Mutational analysis of a nanobody against an anti-sigma B factor antagonist

The target was the anti-sigma B factor antagonist of Quadrisphaera sp. DSM 44207.

Target sequence: MQSHRVGDRTVLRVTGELDVATAPHLDAAAHDALSTGCPLVVDLSTCTFLDSTGARAVGLVARAGARAGAAVALVCPPSARIPRRVVDHVGLAVVVPVVDTLDEALRA

Starting nanobody, numbered sequentially along the chain: QVQLQESGGGLVQAGGSLRLSCAASGNTSDIFVMGWYRQAPGKEREFVAAITTGGGTAYADSVKGRFTISRDNAKNTVYLQMNSLKPEDTAVYYCASDFGEYWGQGTQVTVSS

This is the structural model for those sequences.
């Protein structure tokens, strides 16, 4: 899990797995980022594994953003095949814009 | 803390319609999204449709144009209107809150040819 700023946004990049063992780290990092009031990007471009627990954690970050009045976007390119399939299968697009690239997320 | 109860399943001929209901009770004020998932015998559970408290909706490609999700906020109830049913829609349908934080017990839908 890496956090950095790009312009007015915080980018949380997930590398490796997002599952029951790692989802708490995403939750903590997202709450820290949202406390500043800045828009947030969750970047799954280097994520290699996502299960339903990890996908739910992303959905709850979107909920936290909505409650804080902060925009949240999800980067999940088609080339991240396993995470993208799960994102689509759980219906995450209902709560968070899903885009293919970080540049798209930053333009939103 | 949240209980979800599905109803409305049953046996229907291909081309027919069913309406599923999911009533939420308990600590419902924190629910962000309600969704329908289904599991056919021998297959993994899959997403069908979801609706947010703000009314945004999403559908699996296999059901777009045939299924409609809606909600009644006064009753804390979400509906799935299923039209033009096909044998491949046969499954146990589950209601879930917040992407699977809470699950209902499921209701069987069987579509005969």
């Amino acid at each position: 899990m890496q956090s950095h700023r790009v312009g007015d946004r915080t980018v949380l990049r997930v590398t490796g797995e997002l599952d029951v063992a790692t989802a708490p780290h995403l939750d903590a990092a997202a709450h820290d980022a949202l406390s500043t009031g800045c828009p947030l990007v969750v970047d799954l471009s280097t994520c290699t594994f996502l299960d339903s627990t990890g996908a739910r954690a992303v959905g709850l970050v979107a909920r936290a953003g909505a409650r804080a009045g902060a925009a949240v976007a999800l980067v999940c390119p088609p080339s991240a095949r396993i995470p993208r399939r799960v994102v689509d299968h759980v219906g995450l697009a209902v709560v968070v814009p899903v885009v293919d690239t970080l540049d798209e997320a930053l333009r939103a | 803390q949240v209980q979800l109860q599905e109803s409305g399943g049953g046996l229907v001929q291909a081309g027919g319609s069913l309406r599923l209901s999911c009533a939420a009770s308990g600590n419902t004020s924190d629910i962000f999204v309600m969704g329908w998932y289904r599991q056919a015998p021998g297959k993994e559970r899959e997403f069908v449709a979801a609706i947010t408290t703000g009314g945004g909706t999403a559908y699996a490609d296999s059901v777009k144009g045939r299924f409609t999700i809606s909600r009644d906020n006064a009753k804390n109830t979400v509906y799935l209107q299923m039209n033009s049913l096909k044998p491949e829609d046969t499954a146990v349908y589950y209601c879930a809150s917040d992407f699977g934080e809470y699950w209902g017990q499921g209701t069987q839908v069987t579509v005969s040819s």

All structures and binding outcomes were computed predictions, with no measurements behind them.

The first trial applied p.Phe32Pro + p.Ala58Arg to the binder. Phe32 in CDR1 had rested against target Arg63 and Val95, and Ala58 in CDR2 against target Val94. The variant showed greatly reduced predicted binding, so the starting design remained the reference. No reliable complex emerged. Proline may have distorted the loop, or arginine crowded the interface.

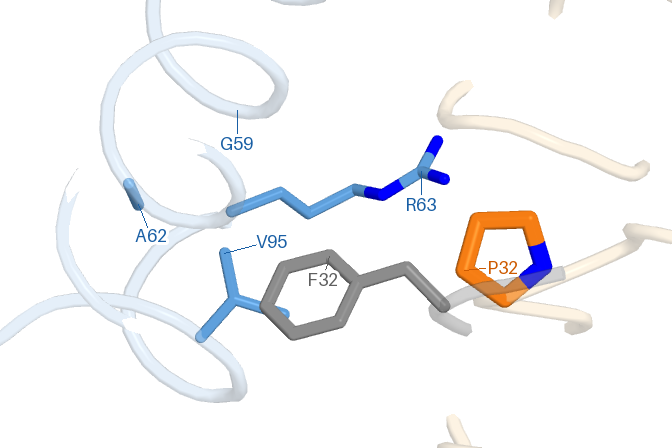
p.Phe32Pro with target Gly59, Ala62, Arg63 and Val95 (old side chain gray, new orange, target blue). The close-ups each come from a single predicted structure, whose polar contacts are dashed; the discussion ignores those that don't recur across predictions.

Trial 2, p.Thr52Asn, changed a CDR2 residue lying against target Val94. The variant seemed in the model to bind about as strongly as the reference and was not kept. Asn52 added a hydrogen bond to the Val94 backbone, perhaps offset by those lost at binder Asp30 and Tyr37.

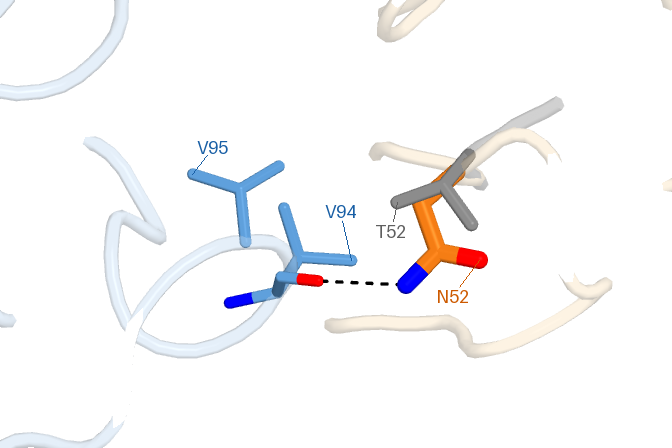
p.Thr52Asn with target Val94 and Val95.

Trial 3 combined p.Thr52Val + p.Phe99His. Binder Thr52 had touched target Val94, and Phe99 in CDR3 target Gly59, Leu92, Val94 and Val95. With both applied, binding was predicted to fall sharply. The nanobody could not be placed reliably; polar histidine plausibly suited this hydrophobic patch poorly, though neither mutation was isolated.

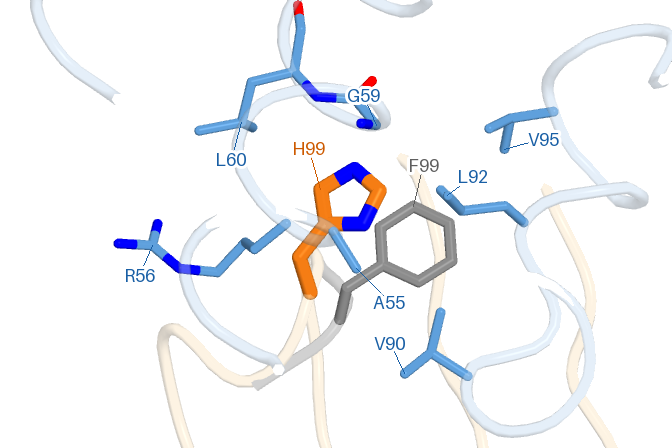
p.Phe99His, overlaid on the reference pose, with target Gly59, Leu92 and Val95.

Trial 4 introduced p.Ala50Leu + p.Gly56Arg in CDR2, where Ala50 had contacted target Val94 and Gly56 had only grazed it. The variant showed improved predicted binding and became the reference. Leu50 reached target Gly91 as well as Val94, while binder Arg56 lay against Val94 and hydrogen-bonded to the backbone of target Ala93. The longer side chains probably covered this surface better, but their separate contributions were unknown.

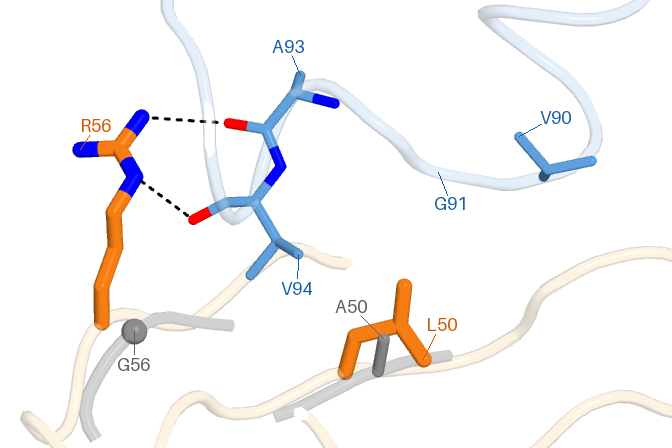
p.Ala50Leu + p.Gly56Arg with target Val90, Gly91, Ala93 and Val94.

Trial 5, p.Phe32Leu, replaced a ring that by then touched target Ala62, Arg63, Ala66 and Val95. The modelled variant appeared to bind more strongly and became the reference. Leu32 settled against target Gly59 and Arg63. Binder Asp98 switched its salt bridge from target Arg63 to target Arg56, which also bonded to the backbone of binder Asp30. The smaller side chain may have let the loops seat more favorably, despite some lost packing at binder Phe99.

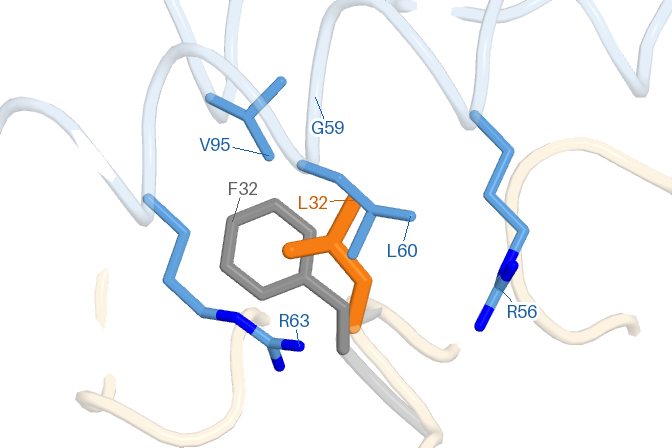
p.Phe32Leu, the old binder overlaid on the new pose, with target Arg56, Gly59 and Arg63.

Trial 6 tested p.Asp30Thr + p.Leu50Ile. The binder's Asp30 backbone had bonded to target Arg56, and its Leu50 had covered target Gly91 and Val94. With this pair applied, binding was expected to go down. Thr30 kept the backbone bond, but Ile50 missed Gly91, and binder Phe47 lost its backbone hydrogen bond to target His89, suggesting a poorer fit around position 50.

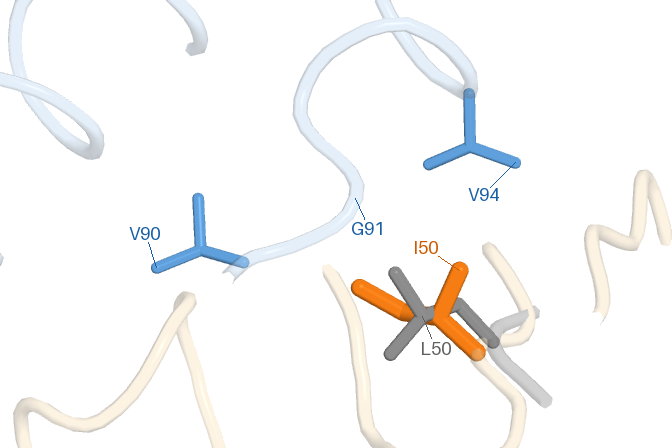
p.Leu50Ile with target Val90, Gly91 and Val94.

Trial 7 made p.Phe99Arg + p.Glu101His in CDR3. Phe99 had sat among target Ala55, Val90, Gly91, Leu92, Val94 and Val95, while Glu101 had hydrogen-bonded to target Ser52 and Thr53. The variant showed much weaker computed binding. No dependable pose was found, possibly reflecting the cost of burying a charge among nonpolar residues.

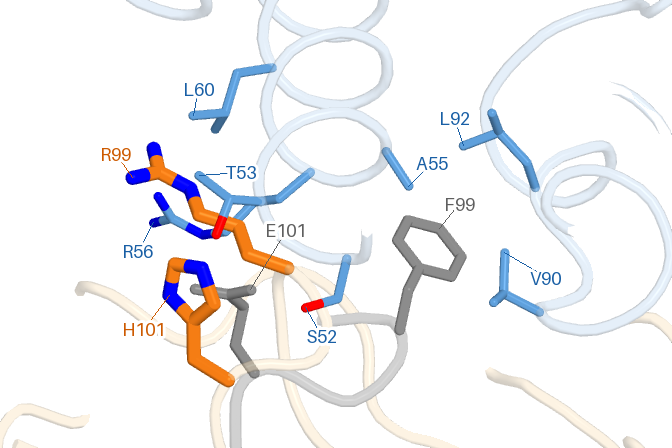
p.Phe99Arg + p.Glu101His, overlaid on the reference pose, with target Ser52, Thr53, Val90 and Leu92.

In trial 8, p.Leu50Phe + p.Gly100Ser replaced the leucine on target Gly91 and Val94 and a glycine that brushed target Ser52. The variant seemed, by prediction, to bind far less strongly than the reference. Its placement was uncertain. The ring may have been too bulky, or CDR3 may have needed glycine's flexibility.

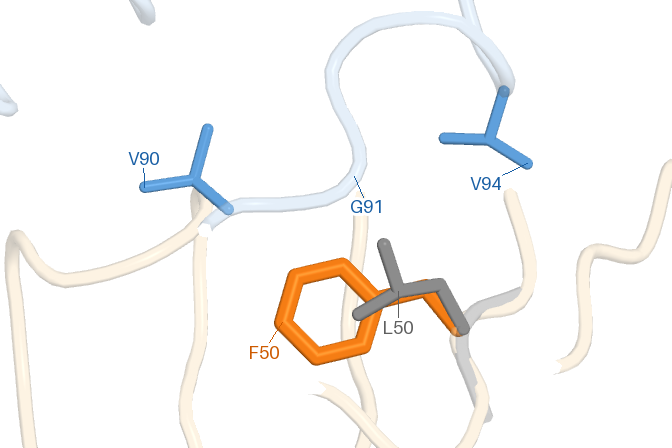
p.Leu50Phe, overlaid on the reference pose, with target Val90, Gly91 and Val94.

Trial 9, p.Glu101Arg, reversed the charge of a residue contacting target Ser52, Thr53 and Arg56. With this change, binding was predicted to stay flat, and the reference stood. Arg101 lost the hydrogen bonds to Ser52 and Thr53 and lay against target Arg56 despite their like charges. The contacts did not explain this tolerance.

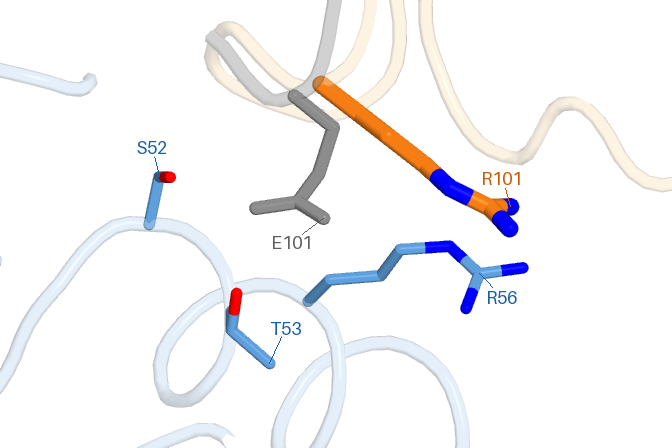
p.Glu101Arg with target Ser52, Thr53 and Arg56.

Trial 10, p.Phe99Tyr, added a hydroxyl to the ring seated in the target's hydrophobic patch. The variant showed sharply reduced predicted binding. Tyr99 touched target Ala55, Arg56, Val90 and Leu92 but no longer Gly91, Val94 or Val95, and binder framework residues Tyr37 and Phe47 also lost contacts. The patch apparently could not accommodate the polar addition.

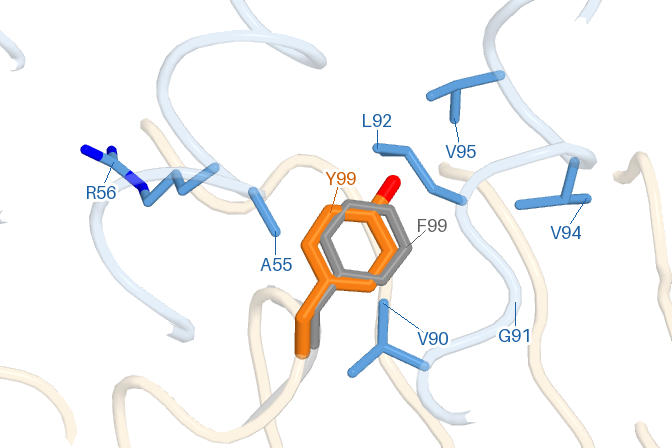
p.Phe99Tyr with target Ala55, Arg56, Val90, Leu92 and Val95.

Trial 11, p.Leu50Trp, enlarged the side chain facing target Gly91 and Val94. In the model, the variant appeared to bind far more weakly. No credible complex formed, probably because the indole was too large for the space.

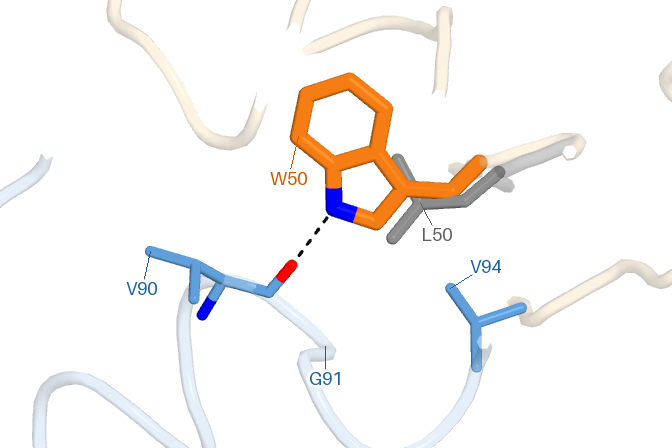
p.Leu50Trp with target Val90, Gly91 and Val94.

Trial 12 tested p.Leu50Ile alone at the same contact with target Gly91 and Val94. With isoleucine in place, binding was predicted to decline. The Gly91 contact and the bond between binder Phe47 and target His89 again disappeared. This mutation could therefore account for trial 6, likely because isoleucine branches nearer the backbone than leucine.

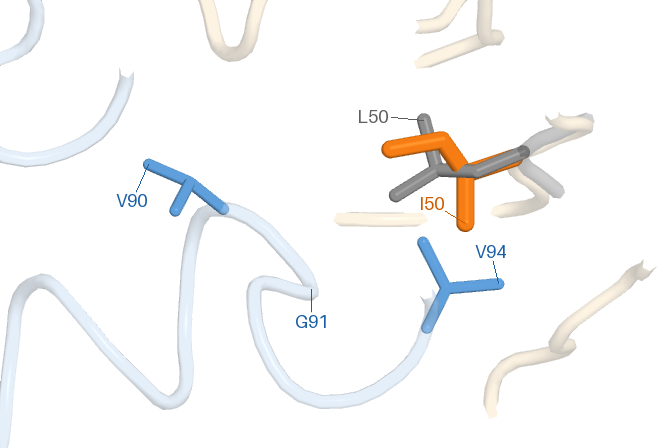
p.Leu50Ile with target Val90, Gly91 and Val94.

Trial 13, p.Phe99Pro + p.Glu101Gln, replaced the ring in the hydrophobic patch and the carboxylate bonded to target Ser52 and Thr53. The variant showed a large loss of computed binding. Its pose was unresolved. Proline may have left the patch unfilled and bent CDR3, although glutamine's part was not separated.

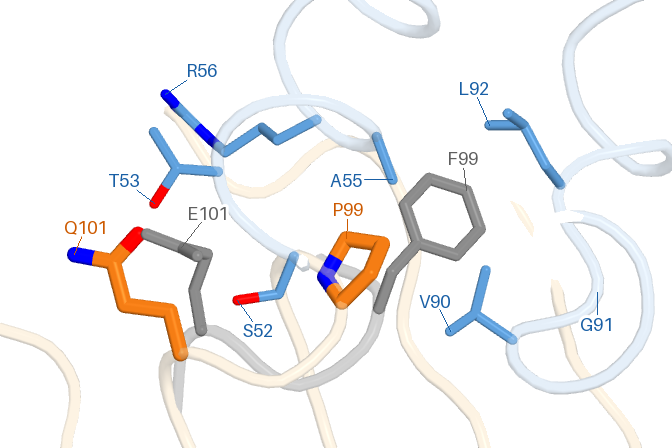
p.Phe99Pro + p.Glu101Gln, overlaid on the reference pose, with target Ser52, Thr53, Val90 and Leu92.

Trial 14, p.Phe99Leu, put an aliphatic side chain where the ring had bridged target Ala55 and the residues around Leu92. The modelled variant seemed to bind much less strongly. Leu99 reached only target Val90, and binder Glu101 lost hold of target Ser52. Hydrophobicity was apparently insufficient without phenylalanine's size and flat shape.

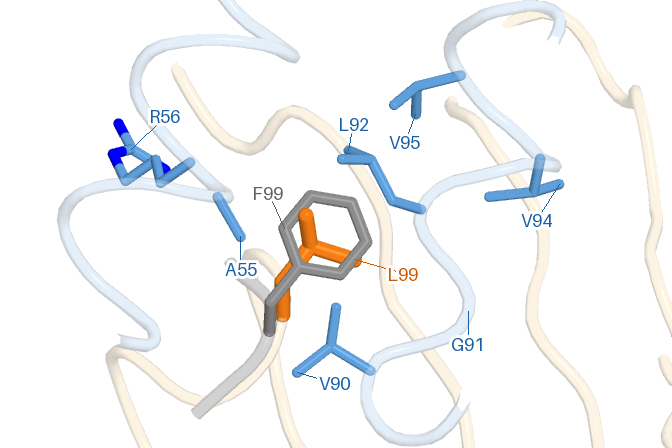
p.Phe99Leu with target Ala55, Val90, Leu92, Val94 and Val95.

Trial 15 combined p.Leu50Ser + p.Arg56Lys. Binder Leu50 had touched target Gly91 and Val94, and binder Arg56 by then hydrogen-bonded to the Val94 backbone. With both applied, binding was expected to drop steeply. Ser50 scarcely reached Val94, Lys56 touched it without the hydrogen bond, and framework contacts were lost. Either mutation could have loosened the fit.

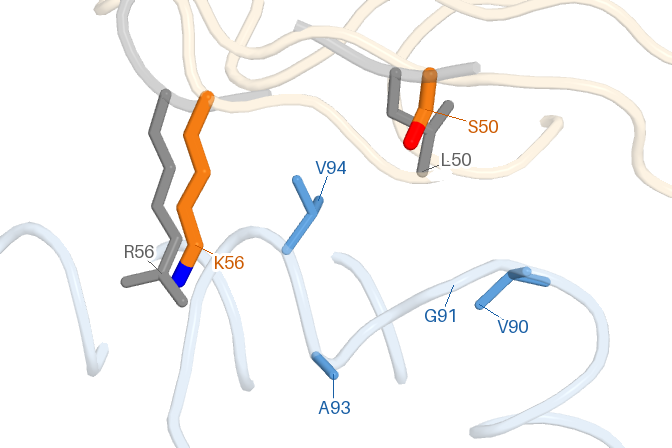
p.Leu50Ser + p.Arg56Lys with target Val90, Gly91, Ala93 and Val94.

Trial 16, p.Asp30Gln, altered the CDR1 residue whose backbone bonded to target Arg56. The variant showed essentially unchanged predicted binding and was not adopted. Gln30 made the same bond, which presumably depended little on the side chain.

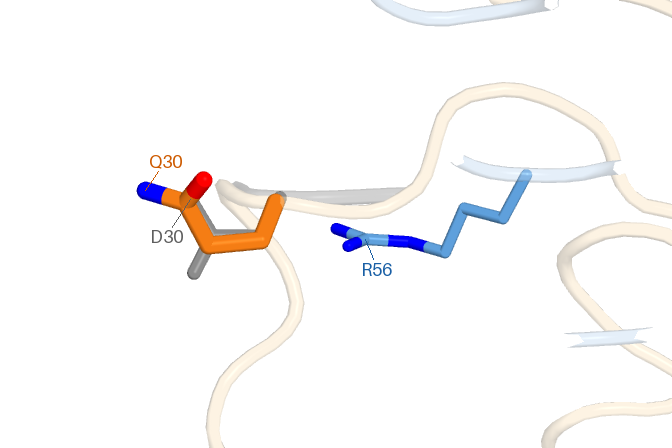
p.Asp30Gln with target Arg56.

Trial 17, p.Val33Met, lengthened a CDR1 residue in marginal contact with target Val94. The variant appeared in the prediction to bind far less strongly. Met33 found no stable partner, while binder Asp30 and Tyr37 lost their bonds to target Arg56 and Val90, respectively. Valine may have supported the shape of the binding surface indirectly.

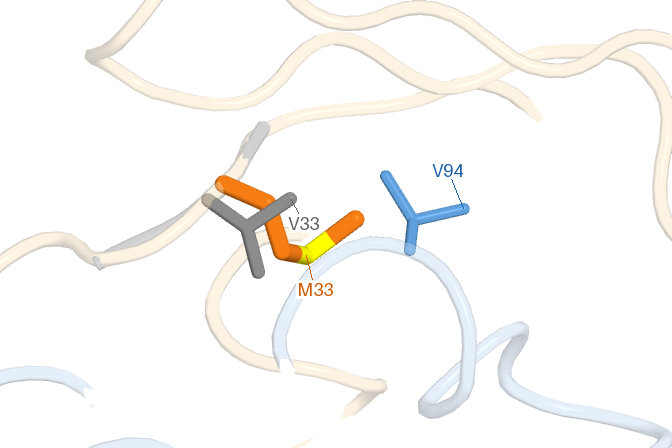
p.Val33Met with target Val94.

Trial 18 introduced p.Leu32Pro + p.Thr57Ile. Binder Leu32 had leaned on target Gly59 and Arg63, and binder Thr57 had skimmed target Val94. With these changes, binding was predicted to fall greatly. No trustworthy pose resulted. As in trial 1, proline may have deformed CDR1, but it was never tested alone.

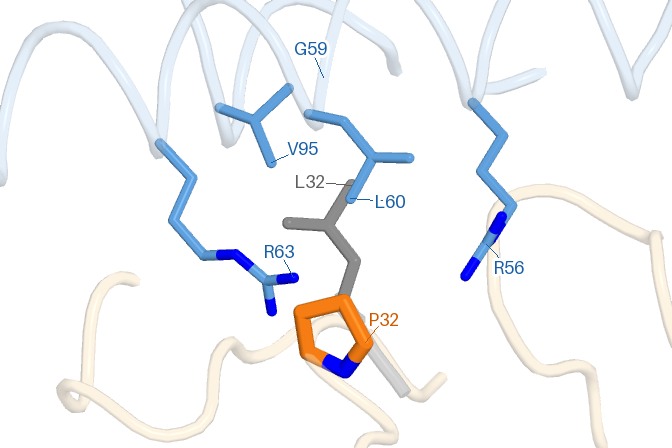
p.Leu32Pro, overlaid on the reference pose, with target Gly59, Arg63 and Val95.

Trial 19, p.Leu50Tyr + p.Asp98Glu, changed the leucine against target Gly91 and Val94 and the aspartate paired with target Arg56. The variant showed greatly reduced predicted binding. It could not be positioned with confidence, like the other variants with aromatic residues at position 50. This suggested crowding, although the longer acid may have contributed.

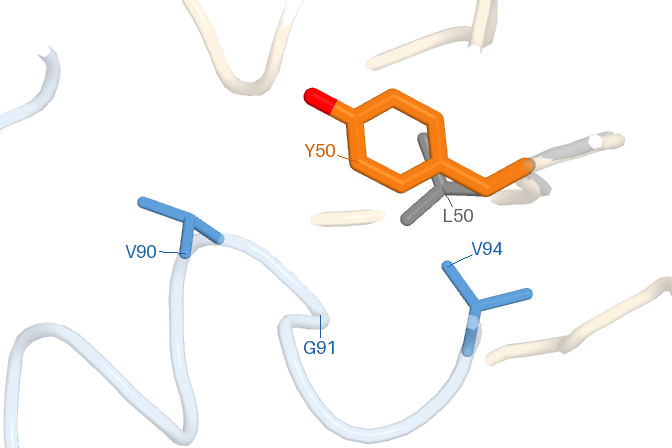
p.Leu50Tyr, overlaid on the reference pose, with target Val90, Gly91 and Val94.

The best design was that of trial 5, carrying p.Phe32Leu + p.Ala50Leu + p.Gly56Arg. It was predicted to bind far better than the starting nanobody, with moderate confidence in the interface.

Final sequence: QVQLQESGGGLVQAGGSLRLSCAASGNTSDILVMGWYRQAPGKEREFVALITTGGRTAYADSVKGRFTISRDNAKNTVYLQMNSLKPEDTAVYYCASDFGEYWGQGTQVTVSS

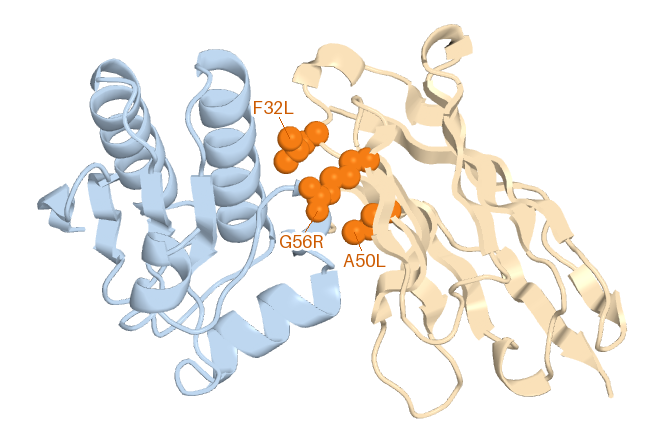
The final complex, target pale blue and binder pale orange, with side chains differing from the start as orange spheres.

Overall, the predictions favored close nonpolar packing on the target stretch from Val90 to Val95, supported by hydrogen bonds to the target backbone. On the binder, they favored phenylalanine at 99, leucine at 50 together with arginine at 56, and leucine at 32 against the helix bearing target Gly59 and Arg63. Binder Tyr37 and Phe47 bonded to the backbone of target Val90 and His89, while binder Glu44 and Asp98 formed salt bridges with target Arg85 and Arg56. The binder tolerated glutamine at 30, asparagine at 52 and arginine at 101 without gain. The predictions argued against smaller or more polar residues at 99, isoleucine or aromatic residues at 50, and methionine at 33. Serine at 50 and proline at 32 were also disfavored, though only in combination with other mutations.